# Side-chain swaps in a minibinder against 1-deoxy-D-xylulose 5-phosphate reductoisomerase

A lone tyrosine marks the target β-strand with which the starting binder pairs, and nonpolar patches lie on either side. The target is a segment of 1-deoxy-D-xylulose 5-phosphate reductoisomerase from Pseudomonadota, and the binder has 91 residues. All structures and binding effects here are model predictions, so experiments might show something different.

Target sequence: MKQLTILGSTGSIGCSTLDVVRHNPDSFSITALVAGKNVDRMVEQCLEFSPRYAVMDDAHSAELLRAKTARAG

Starting binder: SMYFANLKKDKDGTYTLKIYDPNEKDENGLKPLKTEKYTPREVFTDFFAAINDEFYEKAGIDPSKANRYIDGEGDLTDEEIEKIIEVAMAQ

Folding the sequences together gives this model.
């Protein structure tokens, strides 16, 4: 089981990377997802991949992510 | 449980990861738990798992060069490392 941190997880490259993880769940687990300001996509990714850390580029986005993730779960 | 955080590049070129309490808030929002500092190389090697060559190509870096560095068989310059991180964080 390989532990992954994905930089730029909400962008096109990051989404392609997560598609590989989705299709190989016995080979990979996600330690951290790291993105800029796309909170809505990060919420979806957190619900699907259950990372240990969800990382944004500022505190405001991190708070919004927490609030939206709590409401969705 | 999941931890929320933010990662910010400092003026000196290092990165600061600020990790927040998942269950507690203070008067300013999320309650800080921990602050960690990383060099750009630590961000790349300790946080990034390289599985998509398009990432390196967008940064202007030959994917074979980047993959050899990750495997411990080559080198990247500080400028190359910074560009990779910048491309990733701009996504």
């Amino acid at each position: 089981m390989k532990q992954l941190t994905i930089l730029g997880s909400t962008g096109s490259i990051g989404c392609s990377t997560l598609d590989v993880v989705r299709h190989n769940p016995d080979s990979f687990s996600i330690t951290a997802l790291v993105a800029g300001k796309n909170v809505d996509r990060m919420v979806e990714q957190c619900l699907e991949f259950s990372p240990r850390y969800a990382v944004m580029d500022d505190a405001h986005s991190a708070e919004l992510l927490r609030a939206k993730t709590a409401r969705a779960g | 449980s999941m931890y929320f955080a933010n990662l910010k590049k400092d003026k000196d070129g290092t990165y600061t990861l600020k990790i927040y309490d998942p269950n507690e808030k203070d008067e300013n929002g999320l309650k800080p738990l921990k602050t960690e500092k990383y060099t750009p190389r630590e961000v790349f090697t300790d946080f990034f798992a390289a599985i998509n060559d398009e990432f390196y190509e967008k940064a202007g870096i030959d994917p074979s060069k980047a993959n050899r560095y990750i495997d411990g068989e080559g080198d990247l310059t500080d400028e190359e490392i910074e560009k990779i991180i910048e491309v990733a964080m701009a996504q």

Each round makes swaps in the binder and is compared with the working design, the best so far.

Round 1. Checked in silico, E73K looks like a wash. Neither glutamate nor lysine at this loop position makes steady contact with the target, so the charge reversal has no evident partner. The swap is dropped.

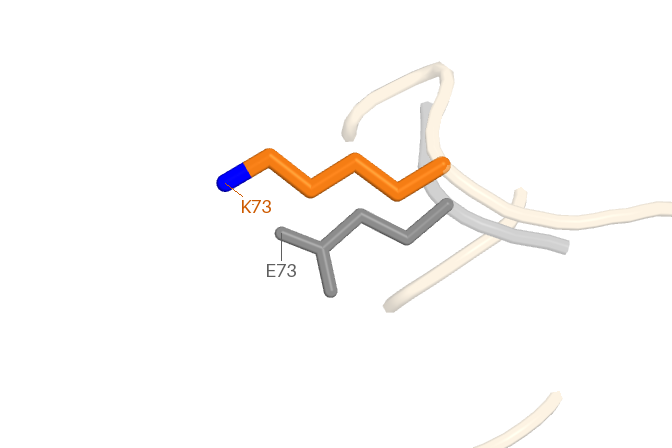
Close-up of E73K with no target residue in range; close-ups show old side chains in gray, new ones in orange and target residues in blue. Here and below, any dashes link polar atoms that lie close in one sampled model; the text goes by what most predictions agree on, which may be fewer bonds.

Round 2. The model output for E36K is essentially unaltered binding. This position on the binder's third strand makes no lasting target contact with either charge, and the starting design stays.

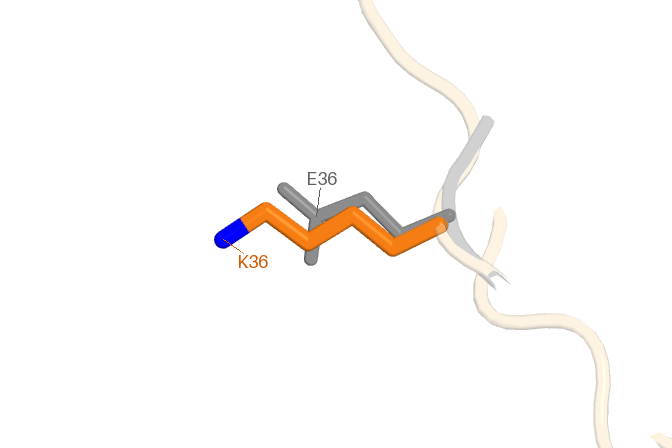
E36K, with no target residue near enough to draw.

Round 3. With Y3M and N52I, the predicted complex seems far more loosely bound, and no reliable pose emerges. In the working design, binder Tyr3 lies against target Tyr53 and makes backbone hydrogen bonds to target Arg52 and Ala54, while the binder's loop residue Asn52 meets target Ile13. Losing the aromatic pairing may matter, but the two swaps cannot be separated.

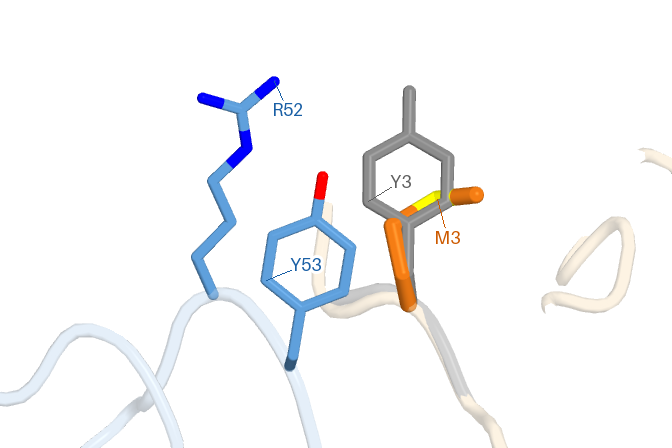
Y3M beside target Arg52 and Tyr53.

Round 4. Should the binder carry F47L and F55M, its affinity is predicted to fall. Phe47, in the binder's first helix, rests on target Thr5, whereas leucine only grazes target Thr5 and Leu7. Methionine at binder position 55, in the second helix, keeps the contact with target Ile13. Shorter reach at position 47 is a plausible cause, though contacts with target Val55 and Ala62 also lapse elsewhere.

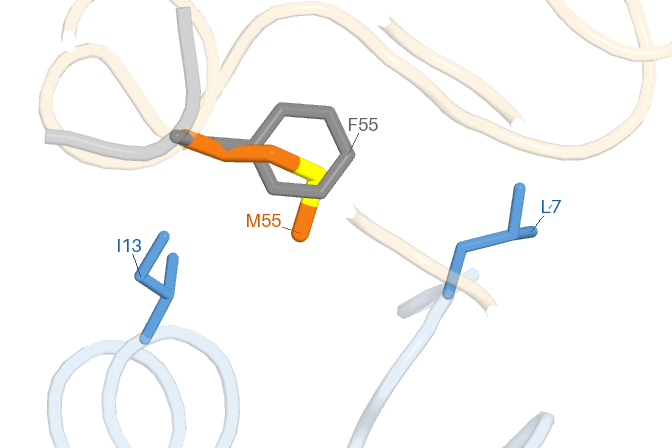
F55M with target Leu7 and Ile13.

Round 5. What I51P and A88I do to predicted binding is strengthen it. Proline in the binder loop gives up the contacts of Ile51 with target Thr17 and Val20. In the fourth helix, Ile88 packs against target Leu7 as alanine did, but without the backbone bond to target Gly8. Binder Asn6 and Met89 gain target Ala59 and Ala35, respectively. A larger nonpolar group may cover target Leu7 better, although neither swap is tested alone. Both enter the working design.

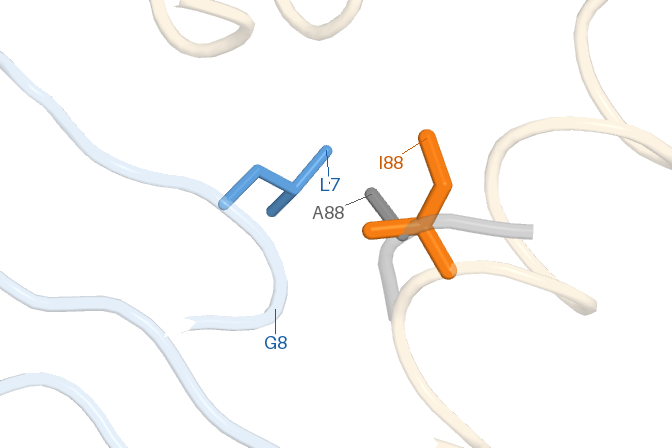
A88I beside target Leu7 and Gly8.

Round 6. The F4L and M89K variant is computed to be a far worse binder than the working design, with no dependable placement. Binder Phe4, on the first strand, had reached target Ala54, Leu65, Arg66 and Thr69. Binder Met89, in the fourth helix, had covered target Leu7, Val34 and Ala35. Shrinking one side chain and charging the other probably weakens both largely nonpolar patches.

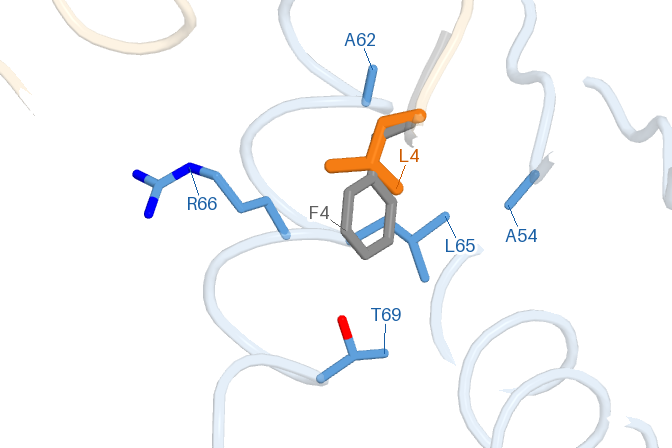
F4L among target Ala54, Ala62, Leu65, Arg66 and Thr69.

Round 7. Checked in silico, F4L with I88N looks like a large downgrade. Binder Leu4 retains target Leu65 and Arg66 but misses Ala54 and Thr69, suggesting that it underfills the space between strand and helix. Binder Asn88 trades packing against target Leu7 for a backbone bond to target Gly8. New target contacts at binder Pro51 evidently do not compensate.

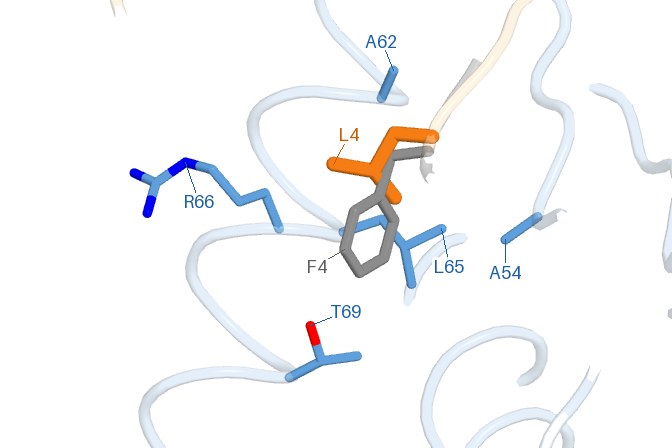
F4L with target Ala54, Ala62, Leu65, Arg66 and Thr69.

Round 8. The model output for L7I, L17K and F55V is severely impaired binding. Binder Ile7 keeps the first strand's backbone bond to target Met56 and adds contact with target Val55. On the second strand, Lys17 only brushes that valine, which Leu17 had packed against. Valine at binder position 55 still meets target Ile13. A charge beside the nonpolar strand may be the main cost, but it is not isolated.

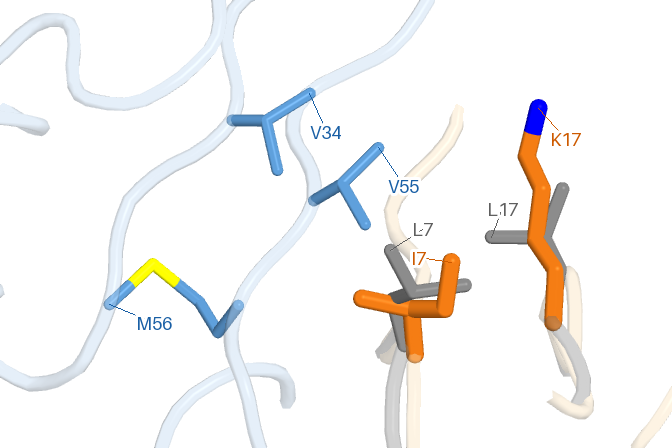
L7I and L17K near target Val34, Val55 and Met56.

Round 9. With E36K, F48K and F55I, the modelled complex seems more tightly bound. Binder Lys36 remains off the interface. The loop residue Phe48 had only skimmed target Thr5 and Leu7, and lysine skims Thr5 alone, while binder Ile55 preserves the contact with target Ile13. Binder Val43 and Ile85 now reach target Leu7, and binder Met89 gains a backbone bond to target Gly36, so the benefit may come from neighbors settling closer. All three swaps are carried forward.

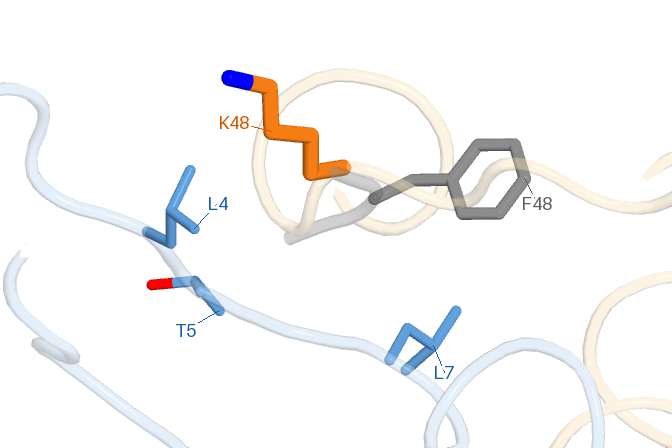
F48K near target Leu4, Thr5 and Leu7.

Round 10. Should the binder carry S1D and F47L, its affinity is expected to drop. Aspartate at the binder's N-terminus hardly touches target Arg52, like serine before it, and forms no salt bridge. Binder Phe47 now spans target Thr5, Leu7 and Val34, but leucine keeps only Leu7. As in round 4, the ring appears to give coverage that leucine lacks.

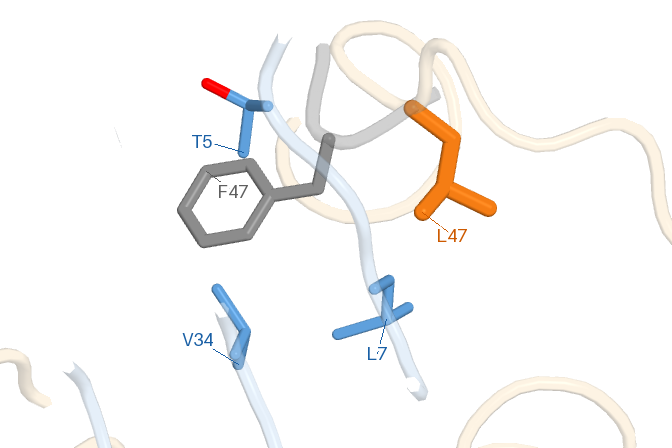
F47L with target Thr5, Leu7 and Val34.

Round 11. What P32V does to computed binding is strengthen it, and the swap joins the working design. Neither residue in this binder loop steadily touches the target. Binder Leu30 even loses target Ala62 and Glu63, and binder Val43 loses target Leu7, so the contacts do not explain the gain.

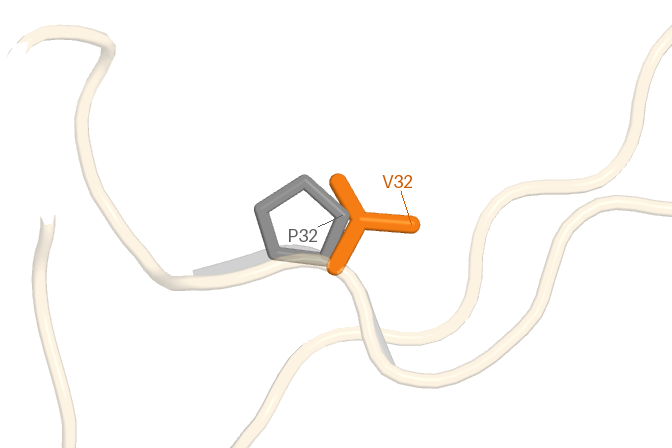
P32V, with no target residue near enough to draw.

Round 12. The Y3N, N6F and L30I variant is predicted to bind far worse than the working design. Binder Asn3 keeps the strand pairing and the contact with target Tyr53, and adds a hydrogen bond to the backbone of target Arg52. On the same strand, Phe6 adds target Ala62 to the Asp58 and Ala59 that asparagine touched. The binder's loop residue 30 shifts from target Arg66 to Glu63. Nonpolar groups beside acidic residues, or the lost tyrosine ring, may outweigh the added contacts.

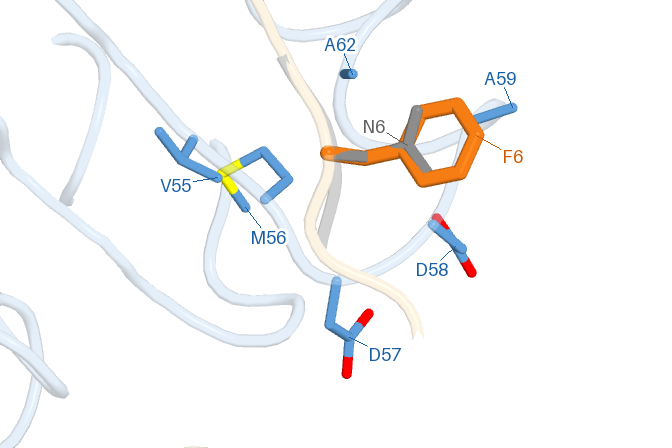
N6F along target Val55, Met56, Asp57, Asp58, Ala59 and Ala62.

Round 13. Checked in silico, A5T, K8R and A50G together look like a major downgrade, leaving no trustworthy pose. Binder Ala5 had sat mid-strand against target Val55, with backbone bonds to target Ala54 and Met56. Binder Lys8 and Ala50 had only grazed target Asp57 and Ile13, respectively. Branched threonine may crowd the paired strands, though glycine could also loosen the binder loop.

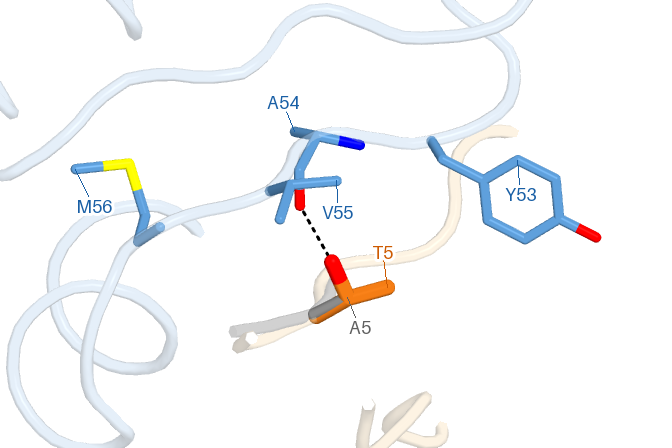
A5T opposite target Tyr53, Ala54, Val55 and Met56.

Round 14. The model output for M2Q, F4L and L7N is greatly impaired binding, with no convincing pose. Binder Met2, just before the first strand, had covered target Cys46, Ser50, Pro51 and Ala54, and binder Leu7 had bonded to the backbone of target Met56. Two polar substitutions and the loss of the Phe4 ring probably undermine the whole paired segment.

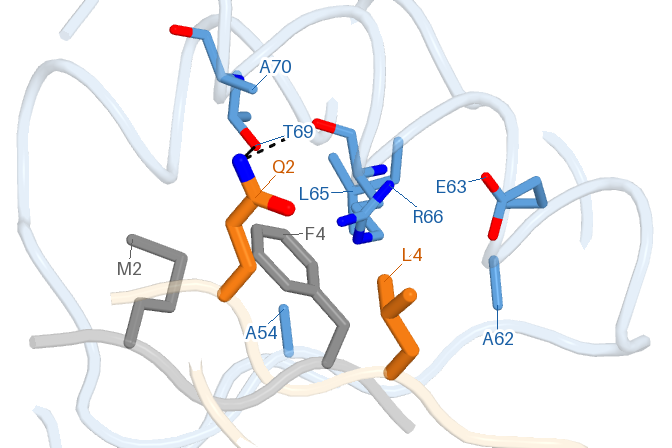
F4L and M2Q with target Ala54, Ala62, Glu63, Leu65, Arg66, Thr69 and Ala70.

Round 15. With K36E and K48F, the predicted complex seems much more loosely bound. Binder position 36 still has no steady partner. Unlike the lysine, the restored Phe48 makes backbone bonds to target Thr5 and Leu7 and lies against target Thr17. However, binder Phe47, Asn52 and Met89 lose target Val34, Ile13 and Asp57, respectively. Since position 36 made little difference in round 2, the likelier cause is Phe48 displacing its neighbors.

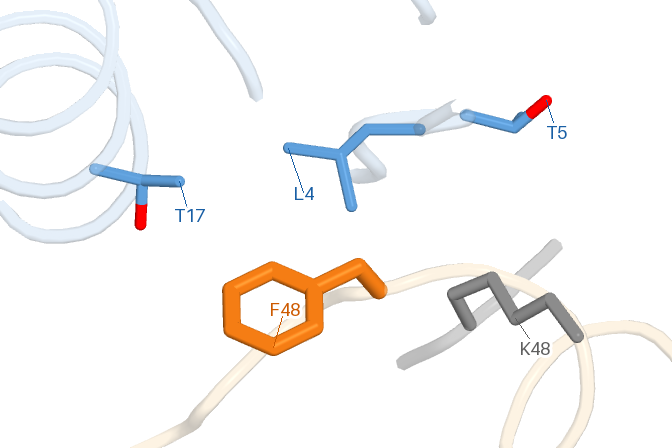
K48F near target Leu4, Thr5 and Thr17.

Round 16. Should the binder carry Y20K and L30F, its modelled affinity will decline. On the binder's second strand, Tyr20 brushes target Ala59 and Ala62, whereas lysine brushes target Ala59 and Arg66. Binder Phe30 lies against Arg66 as leucine did, and the backbone of binder Asp21 and Pro22 gains hydrogen bonds to it. Bringing lysine near this arginine may be unfavorable, but the contacts give no clear explanation.

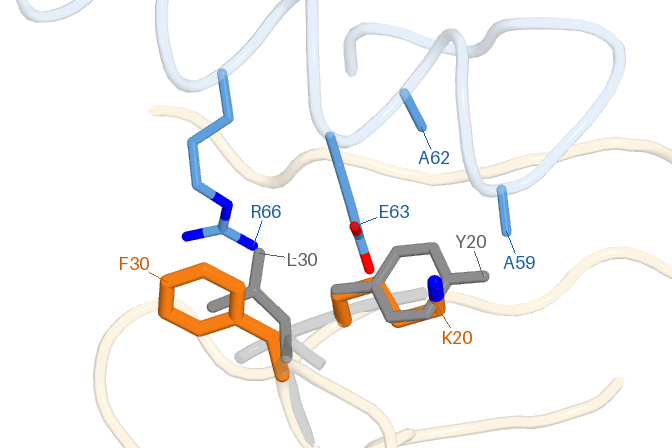
L30F and Y20K with target Ala59, Ala62, Glu63 and Arg66.

Round 17. What I88A and M89R do to predicted binding is weaken it sharply. Binder Ala88 still touches target Leu7. Binder Arg89 forms a salt bridge with target Asp57, but gives up methionine's packing against target Leu7, Val34 and Ala35 and its backbone bond to Gly36. The ion pair seems a poor exchange for that coverage, although the smaller residue 88 may share the cost.

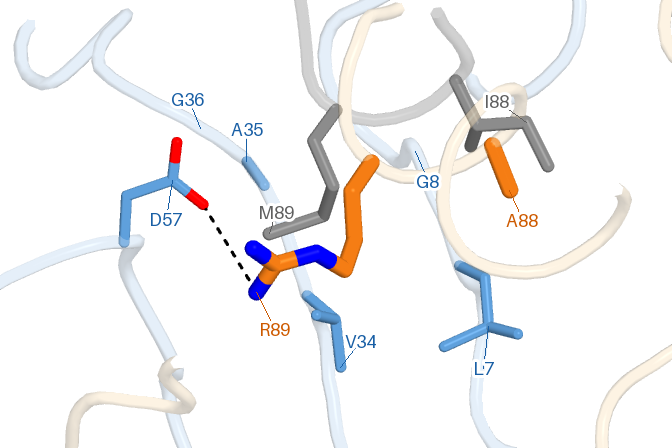
M89R and I88A with target Leu7, Gly8, Val34, Ala35, Gly36 and Asp57.

Round 18. The M2F, K8A and K48R variant is computed to be a much poorer binder than the working design. Binder Phe2 keeps target Cys46 and Ala54 but trades Ser50 and Pro51 for Arg52 and Thr69. Binder Phe4 loses target Ala54, suggesting that the two rings compete for space. Binder Ala8, like lysine, scarcely meets target Asp57, and binder Arg48 moves from skimming target Thr5 to packing against Leu4.

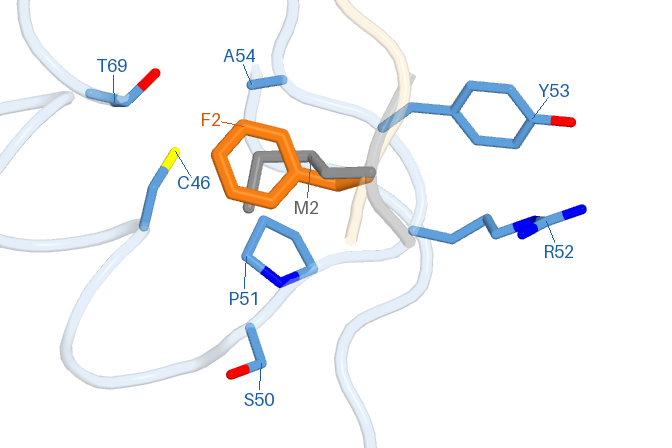
M2F with target Cys46, Ser50, Pro51, Arg52, Tyr53, Ala54 and Thr69.

Round 19. Checked in silico, F4L with L7G looks like a steep downgrade, and the binder has no reliable position. The ring that bridged target Ala54 and the helix bearing Leu65 is gone. Flexible glycine may also fray the binder strand where Leu7 had bonded to target Met56.

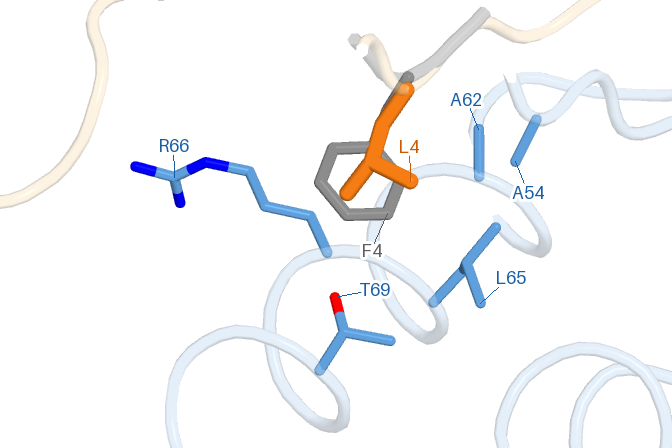
F4L beside target Ala54, Ala62, Leu65, Arg66 and Thr69.

The best design is that of round 11, carrying P32V, E36K, F48K, I51P, F55I and A88I. It is predicted to bind far better than the starting design, with a confidently modelled interface.

Final binder: SMYFANLKKDKDGTYTLKIYDPNEKDENGLKVLKTKKYTPREVFTDFKAAPNDEIYEKAGIDPSKANRYIDGEGDLTDEEIEKIIEVIMAQ

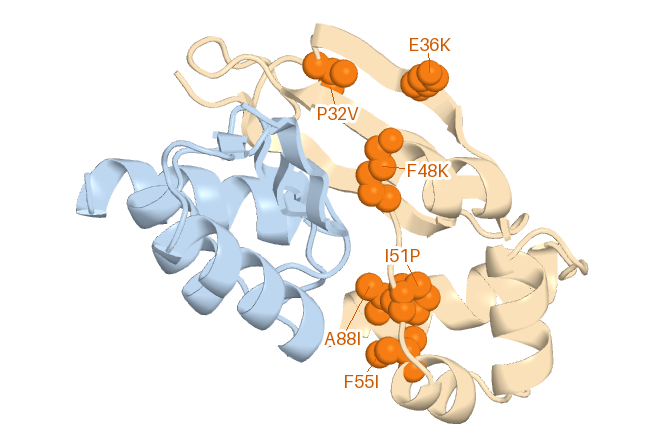
The final complex, with the target pale blue, the binder pale orange and changed side chains as orange spheres.

For this target, the predictions favor a binder strand paired with the backbone from target Arg52 to Met56. Along it they favor flexible, nonpolar Met2, aromatic Tyr3 against target Tyr53, a full Phe4 ring reaching the target helix, small Ala5 and nonpolar Leu7. The patch around target Leu7 and Val34 is best covered by binder Phe47, Ile88 and Met89, with lysine preferred at the marginal position 48.

The predictions disfavor leucine at binder positions 4 and 47, charge at 17 and 89, and a polar residue at 88, although these preferences all come from combined swaps. Extra hydrogen bonds or a salt bridge do not appear to repay the loss of nonpolar packing.